Student: How can a small protein grip a site made largely of small nonpolar side chains and exposed backbone? The target is the Holliday junction resolvase RuvC from Alphaproteobacteria, and the design is a helical minibinder of 66 residues.

Target: MRTTISPRRGLVIAIHPTSRGFGWVLFEAPGAIATWGVVDVSNYKEDKNRRALARIGKLLERYSPSVLILEDFEHKPARRGARIKRLCRAMLRLAAHRGIEVRVYPRAAVNACFRSVGAKTRHEIAQAVALHVDALRHMLPARRRLWDPEHPRMGLFQAAALAITYYTLAGAEEPP

Starting binder: MSFFEFDSEMQKFFAATFKDLEALEKFREKLKEWIEESPGSFFGKIFENALKFLEKVIEAFKKRNQ

Folding the sequences together gives this model.
């Protein structure tokens, strides 16, 4: 007889694709991160999406989250390139195939949630997350200059912000 | 008789996410529970602000539904 000690029901995974791969975070509850990661597939110029999806599939299999959170990638004006939009669409299909609920949030929803704590920019939101979510404290990249490309680890903080937005606007809807 | 018109992104999301008043009120109790578990915290502040907007949506639904 198997003993159920720590069910993974209600696990929330947020994934944020980047030019180099993706950042992801797994939440057990609003203030409790179970694990997280940053995946770099930039060395696979022709196969980035396939490589990223393979890694995402392994995450979904391993952790069996009840919900996947993404930024709304179809919202206008679109800031995401065509490759990243294709990756996001493939992630929706992968989640649907596995019976995983998907929730998407536009940047405006994330901004609205974090405005109450004084965070207005993507970097300020990442700072707020790093300051208050101990698991991510040491991952905050240096403040980038306007002309610098976005640091790959910013995907991690964007994923965390999406998960927090999910808890704020919808909560974990799965029953206990 | 006009439809609900909300200026806040949070109010719009609450109105679109929850199908009826019962669902809205159930989520209100969840937010209150999370706030009480972490009073004054970073997460508590975010949830308290969201609760303000959720209450406005609930009140609008109650006025419409009597």
């Amino acid at each position: 007889m198997r003993t159920t000690i720590s069910p993974r029901r209600g696990l929330v995974i947020a994934i944020h694709p980047t030019s180099r791969g993706f950042g992801w975070v797994l939440f057990e509850a609003p203030g409790a991160i179970a694990t997280w990661g940053v995946v770099d597939v930039s060395n696979y110029k022709e196969d980035k999406n396939r490589r990223a999806l393979a890694r995402i599939g392994k995450l979904l299999e391993r952790y069996s989250p009840s919900v996947l959170i993404l930024e709304d990638f179809e919202h206008k004006p679109a800031r995401r390139g065509a490759r990243i939009k294709r990756l996001c669409r493939a992630m929706l299909r992968l989640a649907a195939h596995r019976g995983i609920e998907v929730r998407v949030y536009p940047r405006a929803a994330v901004n609205a949630c974090f405005r109450s704590v004084g965070a207005k920019t993507r970097h300020e939101i990442a700072q707020a997350v790093a300051l208050h979510v101990d698991a991510l404290r040491h991952m905050l990249p240096a403040r980038r200059r306007l002309w610098d490309p976005e640091h790959p680890r910013m995907g991690l903080f964007q994923a965390a912000a999406l998960a927090i937005t999910y808890y704020t606007l919808a909560g974990a809807e799965e029953p206990p | 008789m006009s439809f609900f018109e909300f200026d806040s992104e949070m109010q719009k999301f609450f109105a679109a996410t929850f199908k009826d008043l019962e669902a809205l009120e159930k989520f209100r109790e969840k937010l209150k529970e999370w706030i009480e578990e972490s009073p004054g915290s970073f997460f508590g502040k975010i949830f308290e602000n969201a609760l303000k907007f959720l209450e406005k949506v609930i009140e609008a639904f109650k006025k419409r539904n009597q």

Tutor: It has to cover nonpolar surface without leaving buried polar groups unpaired. All structures and binding effects here are computed predictions, not measurements. Replacements are always in the binder, and the residues they touch belong to the target.

Student: Binder L31 in helix 2 grazes Y167 and T168, while F43 in helix 3 touches G31, V133 and I164. What about L to I at position 31 with F to Y at position 43?

Tutor: The variant ranks worse. I31 loses Y167, and Y43 loses V133. The added hydroxyl may suit this nonpolar patch poorly, though either replacement could be responsible.

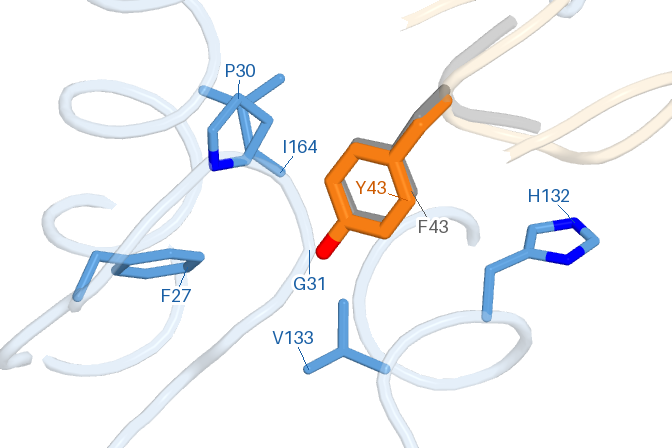
F to Y at position 43 near target G31, V133 and I164, with the old side chain gray, the new one orange and target residues blue. Only one of the repeated predictions is pictured each time, with dashes for its possible hydrogen bonds; only those that persist from model to model count as bonds in the text.

Student: In helix 3, I46 rests on V117 and T168, and F47 on P30, Y167 and T168. What follows from I to F at position 46 and F to A at position 47?

Tutor: Predicted affinity is far lower, and no reliable binding arrangement emerges. Crowding at 46 or the missing ring at 47 could explain it.

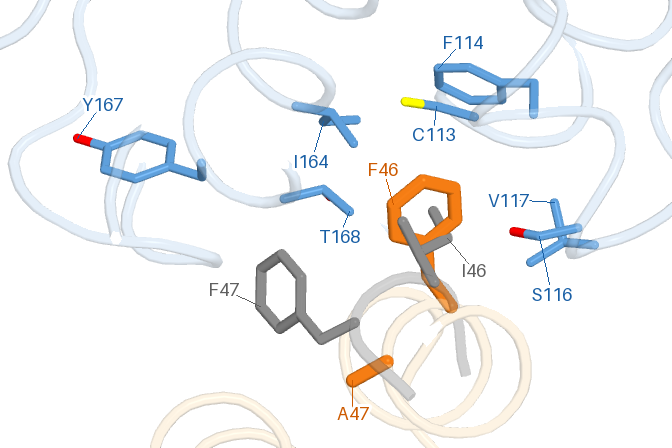
I to F at position 46 and F to A at position 47, near target V117, Y167 and T168.

Student: In helix 2, F27 lies against T168 through G171, while K30 has no lasting contact. How do F to H at position 27 and K to R at position 30 fare?

Tutor: This variant comes out ahead in the prediction and becomes the parent sequence. H27 hydrogen-bonds to the T168 backbone while touching L169 and A170, and R30 bonds to the A170 backbone. Both probably satisfy carbonyls exposed where the target helix ends.

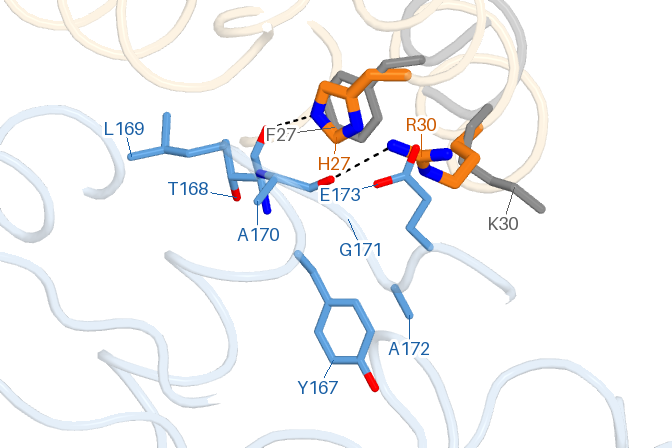
F to H at position 27 and K to R at position 30, near target T168, L169 and A170.

Student: H27 has that backbone bond, and N49 in helix 3 touches S116. What about H to Y at position 27 with N to L at position 49?

Tutor: Predicted affinity decreases sharply. The binder's placement is uncertain, so contacts cannot explain it, but tyrosine may be too long to preserve histidine's bond.

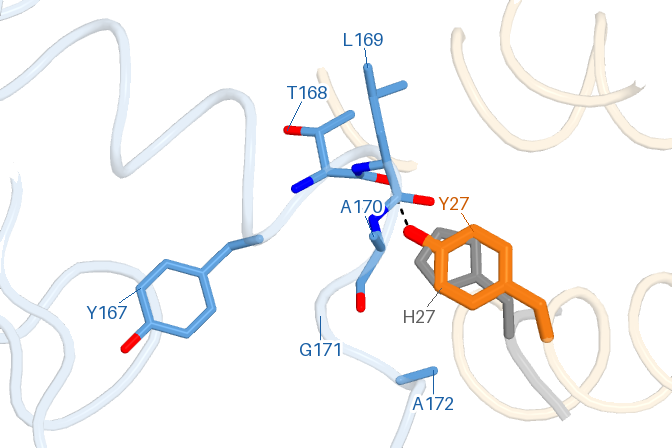
H to Y at position 27, beside target T168, L169 and A170.

Student: W34 in helix 2 covers P30, Y167 and G171. Suppose W to I at position 34 accompanies N to S at position 49, beside target S116.

Tutor: That ranks far worse. I34 reaches only P30, and S49 just brushes S116. Both shorter side chains probably leave useful surface uncovered.

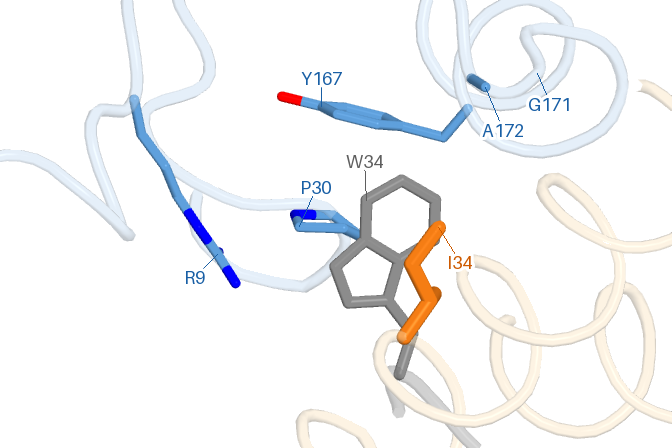
W to I at position 34, near target P30, Y167 and G171.

Student: F14 in helix 1 touches L169, and H27 bonds to T168. What do F to P at position 14 and H to W at position 27 do?

Tutor: The variant comes out far behind in the prediction, without a dependable model of the complex. Proline may disrupt the helix, and tryptophan may crowd the target backbone.

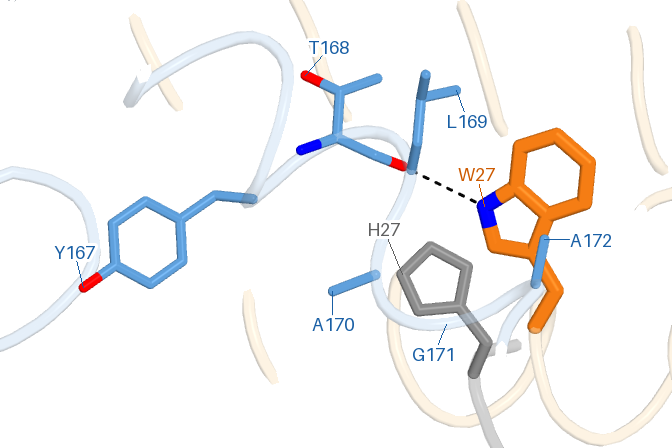
H to W at position 27, beside target T168, L169 and A170.

Student: T17 in helix 1 meets A170, and L31 skims Y167 and T168. How about T to I at position 17 with L to A at position 31?

Tutor: Predicted affinity is much lower, and the binder cannot be placed with confidence. Perhaps L31 supports the binder's own fold, or position 17 needs its hydroxyl.

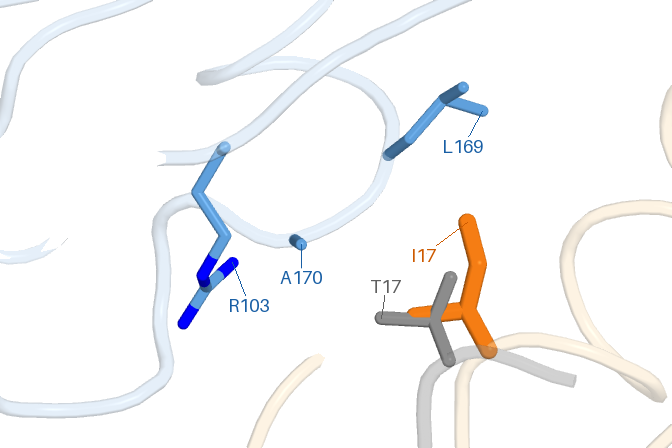
T to I at position 17, near target R103, L169 and A170.

Student: F13 in helix 1 contacts P106, A109 and L169, while F47 covers P30, Y167 and T168. What about F to H at position 13 and F to E at position 47?

Tutor: The pair ranks far worse. H13 keeps the same partners, but E47 loses Y167 and only grazes the others. A charge on that largely nonpolar patch is the likelier cause.

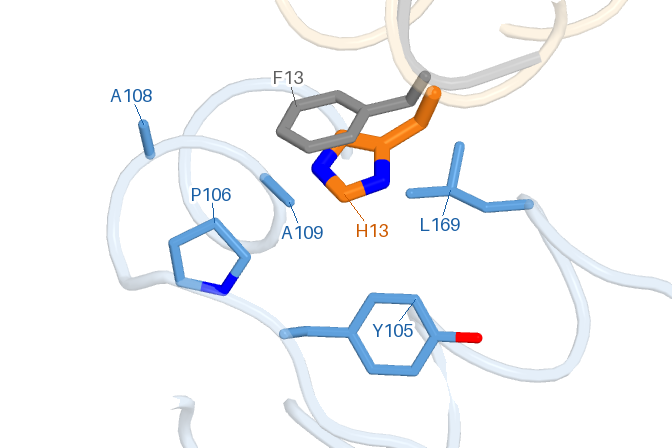
F to H at position 13, near target P106, A109 and L169.

Student: F14 leans on L169, whereas E33 in helix 2 has no stable partner. What happens with F to V at position 14 and E to D at position 33?

Tutor: Predicted affinity decreases. V14 scarcely reaches L169, and D33 stays out of contact, suggesting that valine is too short here.

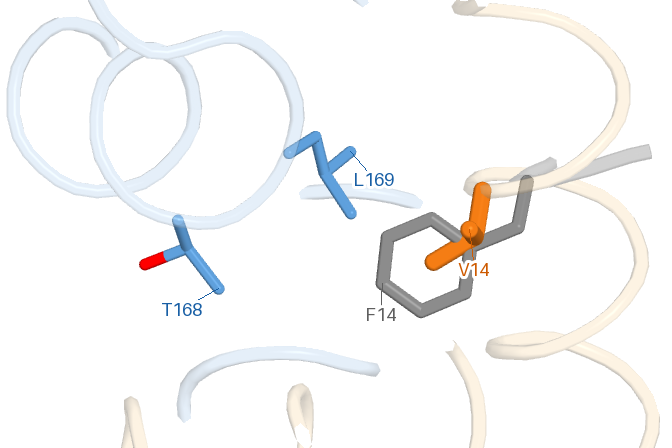
F to V at position 14, near target T168 and L169.

Student: L31 lightly touches Y167 and T168, and F42 in helix 3 sits against F114, V117, A128 and H132. What about L to F at position 31 with F to W at position 42?

Tutor: In the prediction, it comes out far behind. Yet F31 rests on T168, and W42 adds V129, V133 and I164. Binder I46 loses target F114, so the extra bulk may disturb neighboring packing.

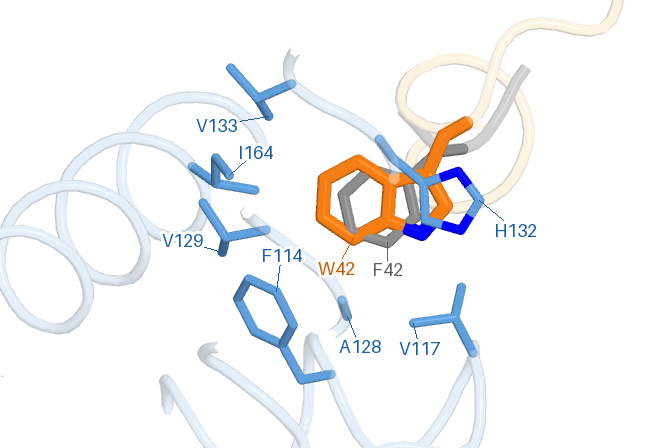
F to W at position 42, among target F114, V117, A128 and H132.

Student: With E33 still unpartnered and F42 on that same patch, what do E to R at position 33 and F to V at position 42 give?

Tutor: Predicted affinity is higher, and both enter the parent sequence. V42 touches V117, A128 and L131, while binder F43 gains H132 and loses G31. R33 has no persistent contact. A smaller residue at 42 may let the helix settle better, though the charge reversal could also contribute.

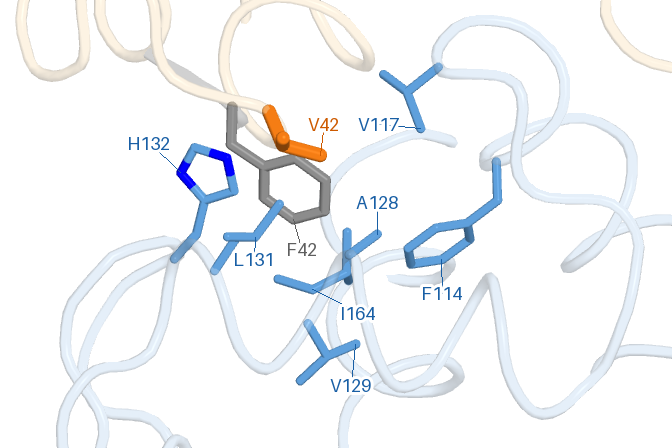
F to V at position 42, near target V117, A128 and L131.

Student: H27 bonds to T168, W34 covers P30, Y167 and G171, loop residue P39 has no regular contact, and V42 meets V117, A128 and L131. What about H to Q at position 27, W to R at position 34, P to R at position 39 and V to L at position 42?

Tutor: Together they rank far worse. R34 bonds to the backbone of Y167 and A170, but Q27 only brushes the target and binder R30 loses its A170 bond. R39 remains free, and L42 trades L131 for H132. The new bonds may not make up for those lost.

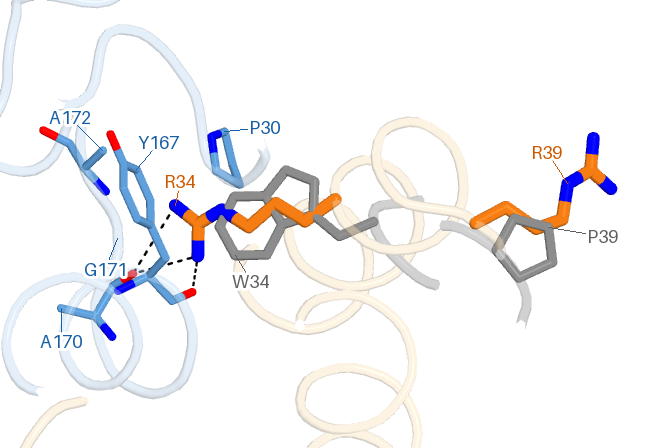
W to R at position 34 and P to R at position 39, with target P30, Y167 and A170.

Student: M10 in helix 1 touches A112 and C113, F13 meets P106, A109 and L169, W34 covers its same patch, and loop residue S41 grazes H132. What about M to L at position 10, F to Q at position 13, W to Y at position 34 and S to T at position 41?

Tutor: Predicted affinity increases, making this the parent sequence. Y34 keeps tryptophan's partners and adds a hydrogen bond to the A172 backbone. T41 settles against H132, L10 retains methionine's contacts, and Q13 gives up P106. The added bond and closer loop packing plausibly help, but no replacement is tested alone.

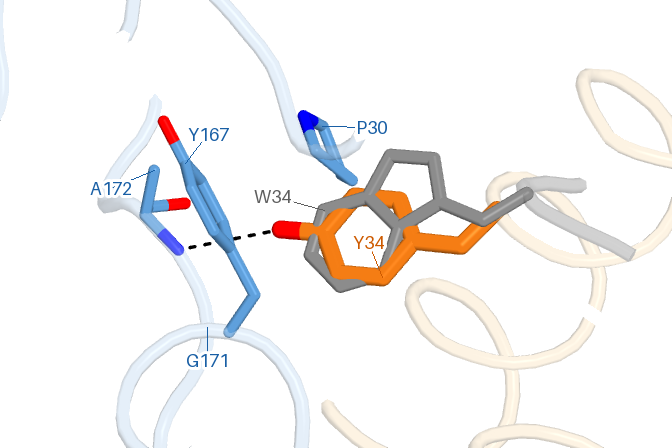
W to Y at position 34, near target P30, Y167, G171 and A172.

Student: F14 touches L169, and Y34 now bonds to A172. How do F to V at position 14 and Y to F at position 34 fare?

Tutor: They come out far behind in the prediction. F34 loses the bond and G171, V14 leaves the target, and binder L10 loses A112 and C113. Both the missing hydroxyl and a loosened helix 1 probably matter.

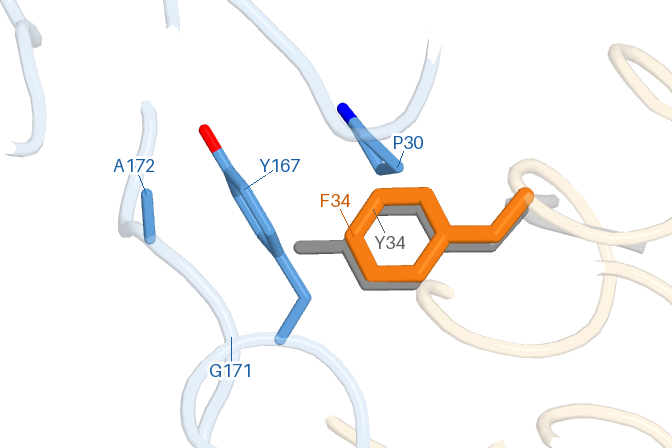
Y to F at position 34, near target P30, Y167, G171 and A172.

Student: In the parent sequence, R33 now forms a salt bridge with E174, and V42 touches V117, A128 and L131. What about R to I at position 33 with V to E at position 42?

Tutor: Predicted affinity is about unchanged, so the parent sequence stays. I33 loses the salt bridge, E42 keeps V117 and L131, and binder T41 gains a hydrogen bond to H132. These effects may offset each other, or both positions may be fairly tolerant.

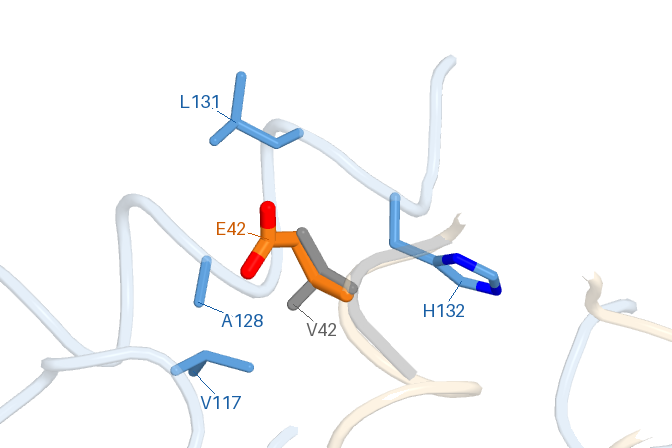
V to E at position 42, near target V117, L131 and H132.

Student: Which design ranks best overall?

Tutor: The parent sequence carrying L10, Q13, H27, R30, R33, Y34, T41 and V42. Its predicted affinity is far higher than the starting binder's, and its interface is modelled with confidence.

Final binder: MSFFEFDSELQKQFAATFKDLEALEKHRERLKRYIEESPGTVFGKIFENALKFLEKVIEAFKKRNQ

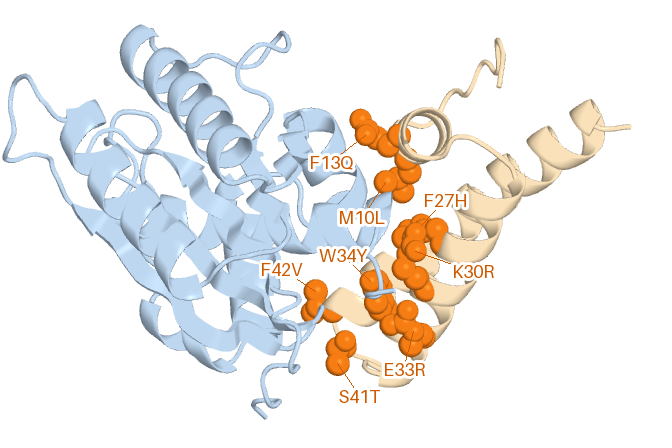
The final complex, with the target pale blue, the binder pale orange and side chains that differ from the start as orange spheres.

Student: What does this target want from a binder?

Tutor: The predictions favor hydrogen-bond donors facing the target backbone from T168 to A172, supplied by binder H27, R30 and Y34. Around them, they favor nonpolar packing: L10 on A112 and C113, F14 on L169, F43 on V133 and I164, I46 on V117, and F47 on P30 and Y167. Compact valine suits position 42, where glutamate also appears tolerable.

Because replacements come in groups, the cautions are inferences. Avoid large rings at 27 and 46, tryptophan at 42, valine or proline at 14, and loss of the ring at 34 or 47. Keep the Y34 hydroxyl, and leave T17, L31 and N49 alone, since every variant altering them ranks worse in the predictions.